# How a nanobody's CDR3 reads the surface of YloU

Target, the alkaline shock family protein YloU from Pseudonocardia: MMRAQLDQLGRIARAVLDCPDVVSLHAGPTGRIASATATGRIVGLLFQGQCLVVGVIAERDTTNAEVTASVRRAVRPLLPGPMAVTVIVSAPRPSTAGV

Starting nanobody, numbered sequentially along the chain: EVQLVESGGGLVQAGDSLRLSCTASGRTSSIYYMAWFRQAPGKEREFVSVISWSSGSTDYADSVRGRFSISADSAKNTVYLQMNSLKPEDTAVYYCAVETKEVEASLKNKYLYSHWGQGTQVTVSS

Predicted complex (target, then binder):
């Protein structure tokens, strides 16, 4: 992976995390949304073909449509050309009452 | 909003020690990680050390491992960087950084940090 592309993933992660309606990056329902960078792994971002896949957990009072729009707007300036952005919104994990 | 203030920088000779401090204020209950980065003239800002606020786990850049030690005083919302056996190559502006969201990613990546201090200069003369 070229250094410039690996820096891009870090910048994309920051842009997503800066969205007020995003709680965190998330690997998705099957755990497969993740990428390697020069400094290690980033969960919640994956380039797949000509698409960027972004996995997130949204804030409690935010709809999937709202958070998808926010994430797309945040990452669009960081992407070359008309690359598609797919946002996978996962539900927050329930309260951790177990052992 | 989190505000960060670094202190403790200065001019020292090779072999000396310095202790940097970074105090966080504002919405400090949301801090997950606090880190030190440094930037020498003409170079990119590089990772130095990080501490996890919840676990106390630490990590270091290879160039400083064994010489530098990060610690925290959570009661004062302060992290410290103890820098021993300083070398001229350690000359840089040292920045404190904070991430306020839990992330599953390498904490050495400067783009993952949401808040930064203004920096404190460390100069090590030979």
């Amino acid at each position: 992976m070229m250094r410039a592309q690996l820096d891009q993933l870090g910048r994309i992660a920051r842009a997503v995390l800066d969205c007020p309606d995003v709680v965190s990056l998330h690997a998705g329902p099957t755990g497969r949304i993740a990428s390697a960078t020069a400094t290690g792994r980033i969960v919640g971002l994956l380039f797949q073909g000509q698409c960027l896949v972004v996995g997130v957990i949204a804030e409690r009072d935010t709809t999937n449509a709202e958070v998808t729009a926010s994430v797309r707007r945040a990452v669009r300036p960081l992407l070359p050309g008309p690359m598609a952005v797919t946002v996978i919104v996962s539900a927050p994990r329930p309260s951790t009452a177990g052992v | 909003e989190v505000q960060l203030v670094e202190s403790g920088g200065g001019l020292v000779q090779a072999g000396d020690s310095l202790r940097l401090s970074c105090t966080a204020s504002g919405r400090t209950s949301s801090i997950y990680y606090m880190a030190w980065f440094r930037q020498a003239p003409g170079k990119e800002r590089e990772f130095v050390s990080v501490i996890s606020w919840s676990s106390g786990s630490t990590d270091y850049a290879d160039s400083v491992r064994g010489r530098f030690s990060i610690s925290a005083d959570s009661a004062k919302n302060t992290v410290y960087l103890q820098m021993n056996s300083l070398k001229p190559e350690d000359t840089a502006v040292y920045y404190c950084a904070v991430e306020t969201k839990e992330v599953e990613a390498s904490l050495k990546n400067k783009y993952l940090y949401s808040h930064w201090g203004q920096g404190t200069q460390v100069t090590v003369s030979s």

Every structure and every effect on binding described here comes from a prediction model, not from a laboratory experiment.

## The strand at G40 and R41, and the helix at D7

The first design carries S106T, in the nanobody's CDR3, and it outperforms the start in silico. S106 lies against the target's G40, shares a backbone-to-backbone hydrogen bond with R41 on the same strand, and uses its side chain to hydrogen-bond the backbone of T39. T106 keeps the G40 contact and the backbone pairing, but its side chain now bonds to the backbone of R41. Threonine retains serine's hydroxyl and adds a methyl group, so a likely reason is that it fills a little more space without giving up polarity. T106 is carried forward.

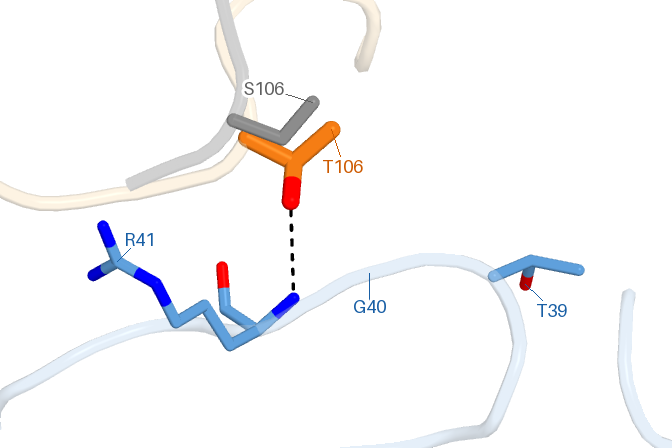
S106T, with the old side chain in gray, the new one in orange and the target's T39, G40 and R41 in blue. In every panel, a dashed line is a polar contact in that particular model; only those that persist from model to model count as bonds in the text.

Three residues further along CDR3, the next design makes the mutation N109S. The predicted effect is positive, and S109 joins the working design. N109 only grazes the target's L6, G10 and I42. S109 instead forms a hydrogen bond with D7, an acidic residue on the target's helix, while the binder's L112 settles against G10. The smaller polar side chain probably suits this spot because it can meet D7 without needing much room.

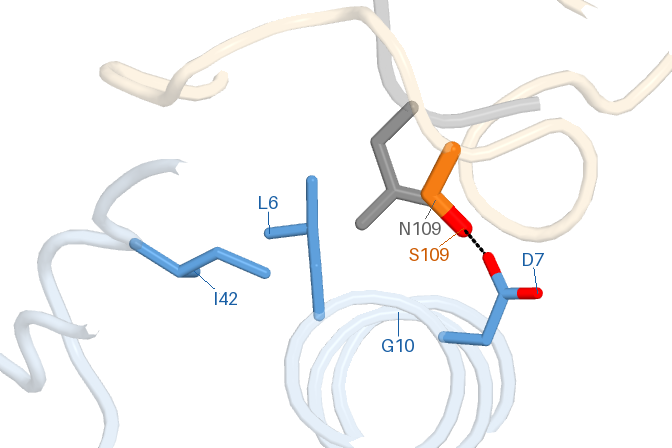
N109S beside the target's L6, D7, G10 and I42.

## The end of CDR3, beside R14

S114 sits near the end of CDR3, where it makes only slight contact with the target's R14. Replacing it gives S114Y, which the calculation strongly disfavors, so the working design stands. The model cannot place Y114 with confidence, which leaves no new contacts to interpret. Tyrosine is far larger than serine, and the simplest inference is that its bulk does not fit here.

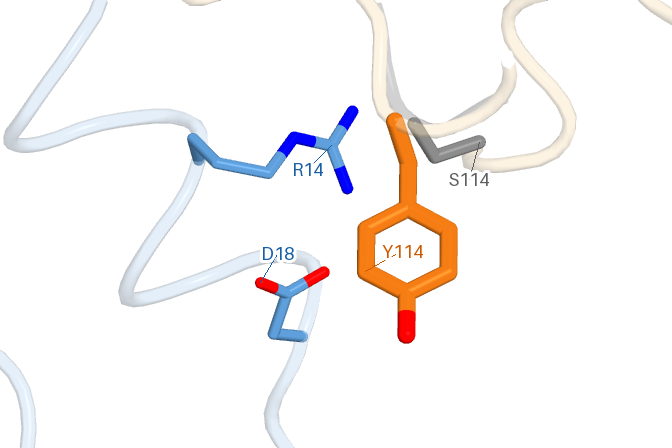
S114Y, laid onto the earlier design's pose, near the target's R14 and D18.

The paired mutations L112F/Y113W exchange two neighboring CDR3 residues for other large aromatic ones. Together they underperform the working design in silico and are not kept. L112 rests on G10 and hydrogen-bonds R14 through its backbone. F112 keeps that backbone bond but shifts to A13 and L17, further along the helix, while W113 touches R14 as lightly as Y113 does. Elsewhere, K101 loses its bond to the backbone of C19, and T106 loses both its contact with G40 and its backbone pairing with R41. The added bulk may push the loop out of place, though the pair does not show which residue is responsible.

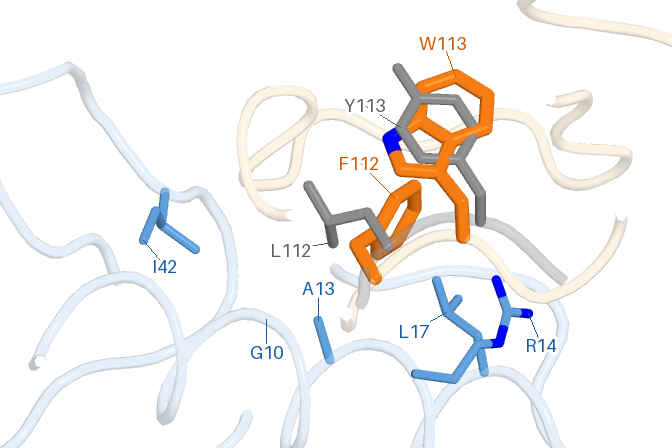
L112F/Y113W near the target's G10, A13, R14, L17 and I42.

Position 114 comes up again with S114Q, a polar residue of intermediate size. The mutation is disfavored by the calculation, though less severely than S114Y, and S114 remains. Q114 rests more fully against R14 than serine does, so the extra contact does not bring a predicted gain. Size is again the plausible problem, since glutamine is polar like serine but longer.

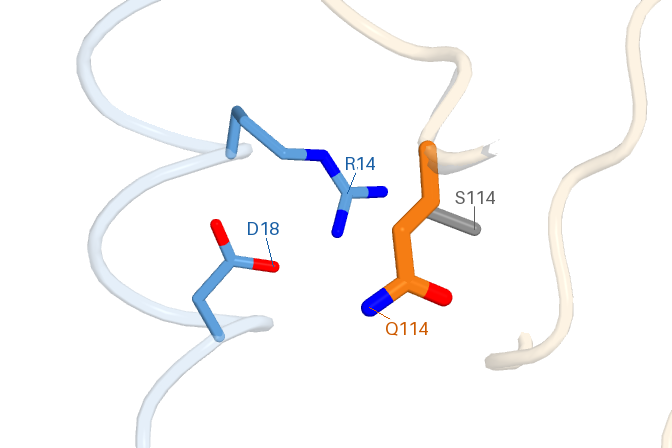
S114Q near the target's R14 and D18.

## The backbone from L17 to V22, and the helix face from D7 to R11

K101 lies in the first half of CDR3. The design K101W fares far worse than the working design in silico, and the lysine is retained. K101 rests on the target's L17, and its side chain hydrogen-bonds the backbone of L17, C19 and V22, where the helix gives way to a loop. W101 has no confidently predicted position. Tryptophan is bulky and lacks lysine's positive charge, so it probably cannot replace a slender side chain that serves several backbone groups at once.

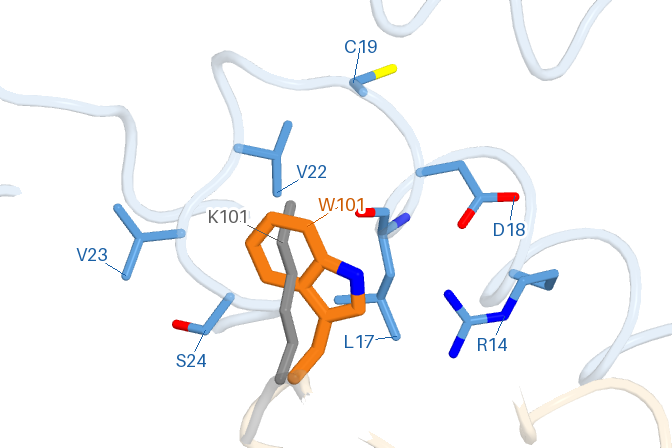
K101W, laid onto the earlier design's pose, near the target's R14, L17, D18, C19, V22, V23 and S24.

The next design combines K101Y with Y111L, changing residues that meet different parts of the target. The predicted effect is strongly negative, and neither mutation is adopted. Y111 lies across D7, G10 and R11 on the target's helix, hydrogen-bonds R11, and reaches R14 through its backbone. Neither Y101 nor L111 is placed with confidence. The pair removes lysine's charge from one site and tyrosine's aromatic ring and hydroxyl from the other; either loss could be costly, and this design cannot separate them.

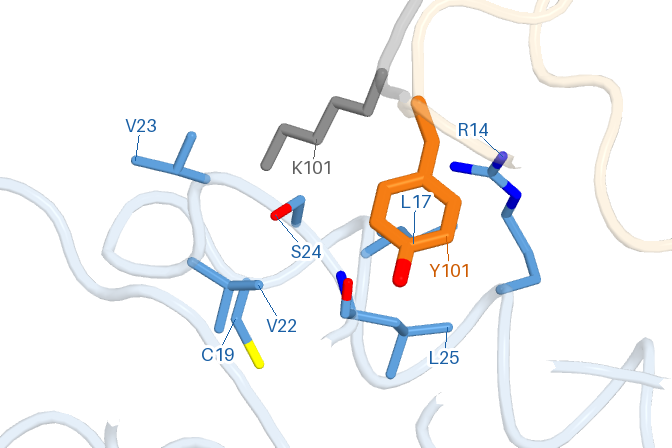
K101Y, laid onto the earlier design's pose, near the target's R14, L17, C19, V22, V23, S24 and L25.

Y111M tests the second of those positions alone. It underperforms by a wide margin in silico, so Y111 stays. The model finds no dependable position for M111, and the tyrosine's contacts with D7, G10 and R11 can no longer be relied on. Methionine is a fair size but has neither an aromatic ring nor a hydroxyl, which suggests that filling space is not enough at this site.

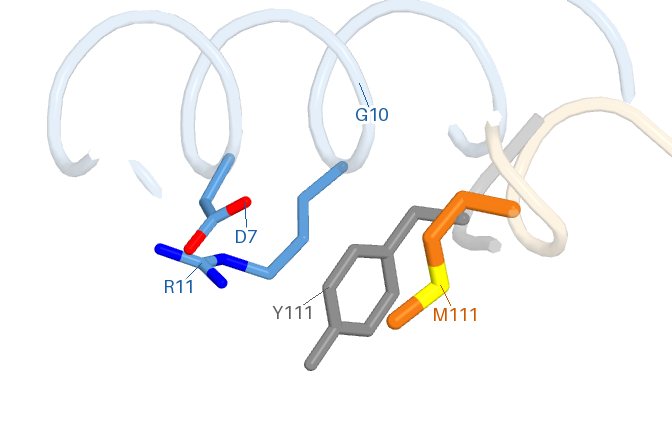
Y111M near the target's D7, G10 and R11.

## The middle of CDR3, across strand and helix

T106I/K108V places two branched, greasy side chains in the middle of CDR3. The calculation strongly disfavors the combination, and the working design is unchanged. I106 merely brushes R41 and I42, losing the contact with G40 and both hydrogen bonds to R41. V108 does the opposite, settling against L6 where K108 had only skimmed it. Away from the mutations, S109 loses D7 and L112 loses G10. Isoleucine has no hydroxyl with which to replace threonine's side-chain bond, a plausible part of the cost, but K108V is not tested separately.

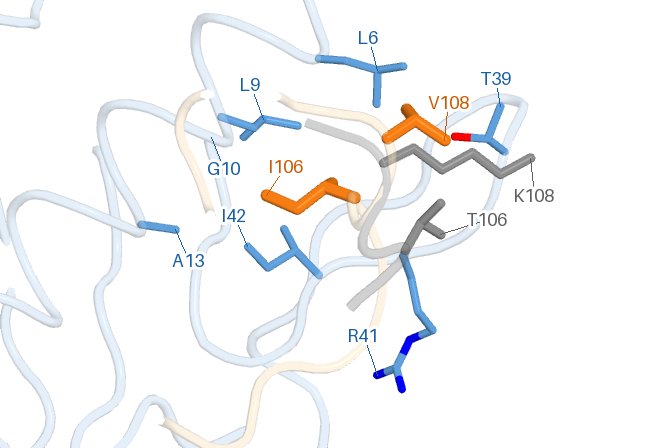
T106I/K108V near the target's L6, L9, G10, A13, T39, R41 and I42.

Next comes Y113N, a single mutation near the end of CDR3. Its predicted effect is strongly negative, and Y113 is kept. The direct contact hardly explains this, because tyrosine and asparagine both touch R14 only lightly. The changes appear elsewhere: L107 gains a contact with I42, but T106 leaves G40, S109 loses its bond to D7, and L112 leaves G10. Asparagine is much smaller and has no aromatic ring, so Y113 may matter mainly for supporting the loop, although the contacts do not prove it.

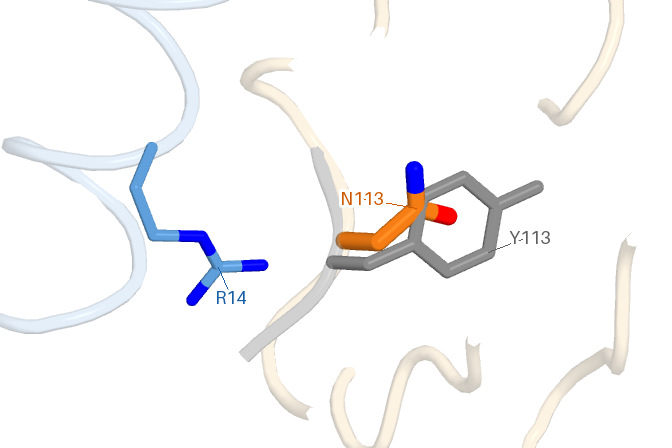
Y113N near the target's R14.

A105 is a small residue resting on I42 in the target's strand. Exchanging it gives A105F, which does far worse than the working design in silico and is set aside. F105 makes only glancing contact with L25, R41 and V43. Next to it, E104 loses its salt bridge with R41 and its backbone pairing with V43, and T106 loses its backbone pairing with R41. A large ring probably cannot fit where alanine does without forcing the loop away from the strand.

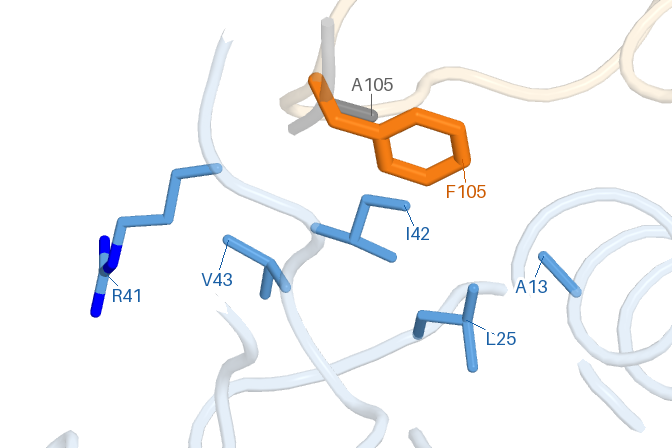
A105F near the target's A13, L25, R41, I42 and V43.

## The arginines R14 and R41

E99Y/S114E alters two CDR3 residues near R14, removing a negative charge at one and adding one at the other. The design is strongly disfavored by the calculation, and both original residues remain. E99 forms a salt bridge with R14, while S114 only skims it. Neither replacement has a confident position. Tyrosine cannot supply the charge that E99 offers R14, and E114 evidently does not make up for it in the model. How much each mutation contributes is unknown.

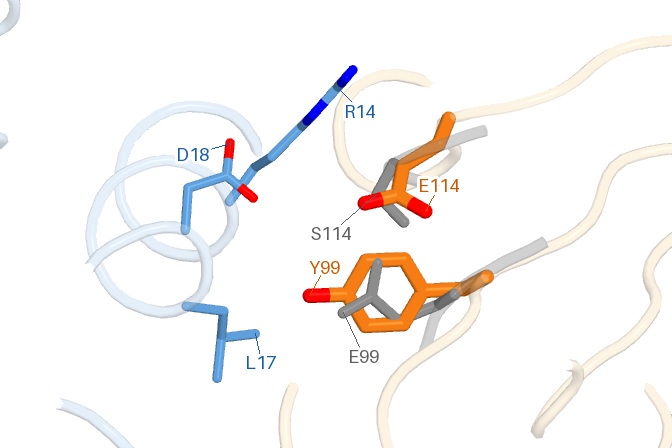
E99Y/S114E near the target's R14, L17 and D18.

E99Q/E104D pairs a loss of charge at 99 with a shorter acid at 104. In silico the design performs about as well as the working design, and it is not carried forward. Q99 gives up the salt bridge and only grazes R14 and L17. E104 bridges R41, pairs with V43 through the backbone, and lies against both residues; D104 keeps all of this except the contact with R41 beyond the salt bridge. The backbone hydrogen bond to R14 passes from L112 to Y113. Aspartate carries the same charge as glutamate, which may be why the R41 side of the interface holds. Whether one mutation offsets the other cannot be told.

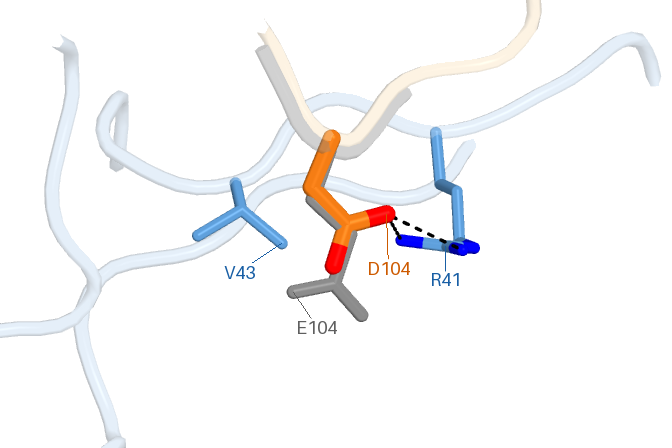
E104D near the target's R41 and V43.

## CDR3 from strand to helix, and CDR1

T106V/L112G changes one residue that meets the strand and another that meets the helix. The predicted effect is strongly negative, and the working design keeps T106 and L112. Neither V106 nor G112 is placed with confidence. Valine is close to threonine in size but has no hydroxyl, and glycine has no side chain to lay against G10. Both losses are plausible causes, and the design does not distinguish them.

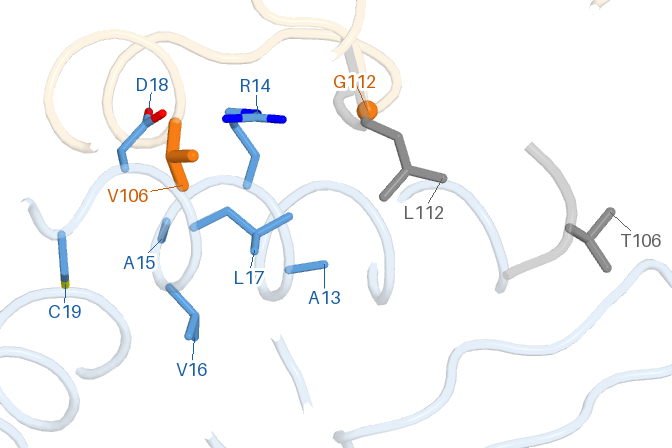
T106V/L112G, laid onto the earlier design's pose, near the target's A13, R14, A15, V16, L17, D18 and C19.

With Y111R, a positive charge replaces the tyrosine at the helix. The mutation falls far short of the working design in silico and is rejected. R111 still rests on G10 and R11 and gains a salt bridge with D7, yet it also brings its charge close to that of R11. In addition, S109 loses its bond to D7 and L112 its contact with G10. Repulsion between the two arginines is a likely contributor, and the new salt bridge does not compensate for it in the prediction.

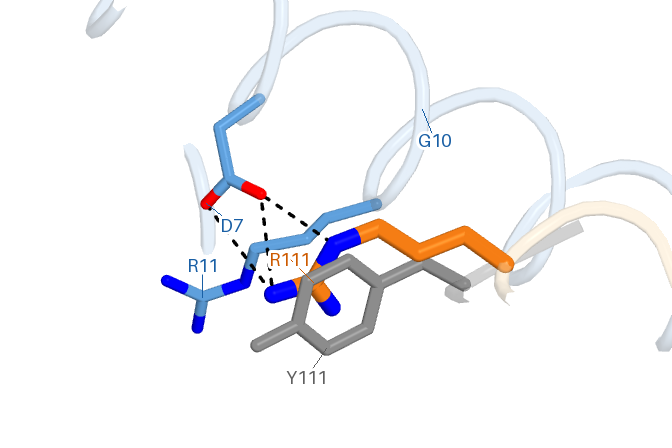
Y111R near the target's D7, G10 and R11.

Y32R/E104D joins a mutation in CDR1 to the shorter acid at 104. This design outperforms the working design in silico, and both mutations are adopted. Neither Y32 nor R32 has a steady contact with the target. D104 keeps the salt bridge with R41 and the backbone pairing with V43, while losing E104's additional contact with R41. These contacts do not explain the improvement, and because the mutations arrive together, neither can be given the credit.

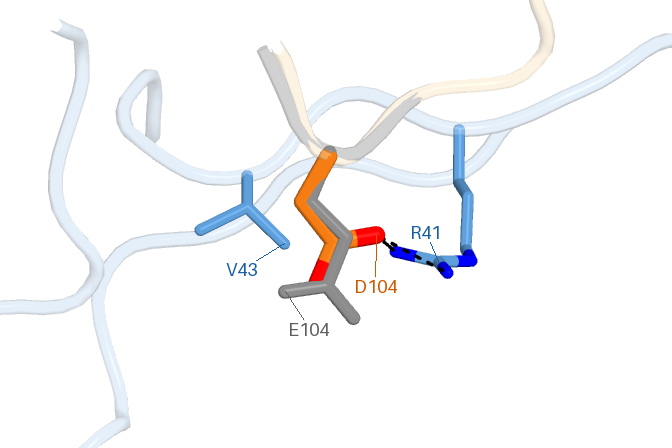
E104D near the target's R41 and V43.

## The final design

The overall best is the design with Y32R, E104D, S106T and N109S, which the calculation favors by a wide margin over the start. The model is moderately confident in its interface.

Final nanobody: EVQLVESGGGLVQAGDSLRLSCTASGRTSSIRYMAWFRQAPGKEREFVSVISWSSGSTDYADSVRGRFSISADSAKNTVYLQMNSLKPEDTAVYYCAVETKEVDATLKSKYLYSHWGQGTQVTVSS

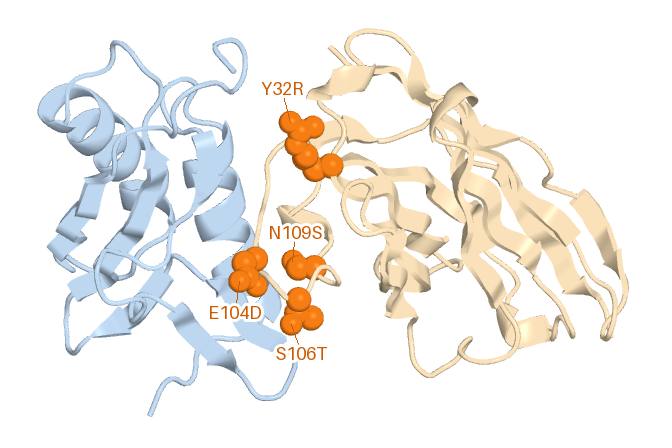
The whole final complex, with the target in pale blue, the binder in pale orange and the side chains that differ from the start as orange spheres.

## What this target wants from a binder

The predictions favor a CDR3 that joins the target's helix, from L6 to L17, to its strand, from G40 to V43.

On the helix side, position 111 calls for tyrosine. Methionine and arginine each fare far worse alone, so neither bulk nor a salt bridge with D7 is a sufficient substitute. Position 109 favors a small polar serine that can bond to D7. At 101, lysine serves the exposed backbone from L17 to V22; tryptophan alone is strongly disfavored, as is tyrosine in a pair.

On the strand side, position 106 favors a small side chain with a hydroxyl, threonine over serine. Isoleucine and valine both appear in designs that fail badly in silico, though always with a second mutation. Position 105 should stay small, because phenylalanine there disturbs the neighboring contacts. Position 104 suits an acid facing R41; aspartate is tolerated, but its own benefit is unproven.

Near R14, glutamate at 99 offers a matching charge, although a design with glutamine there, also carrying E104D, holds level. Position 114 favors serine over anything larger. L112 and Y113 are best left alone: asparagine at 113 is strongly disfavored by itself, while the changes at 112 were tried only in pairs. R32 has support only alongside D104, with no contact to explain it.

The broader caution is that a new contact is not a predicted gain in itself. Q114, V108 and R111 all acquire one in designs that the calculation disfavors. What it favors here is small, polar or charge-matched changes that leave the rest of the loop in place.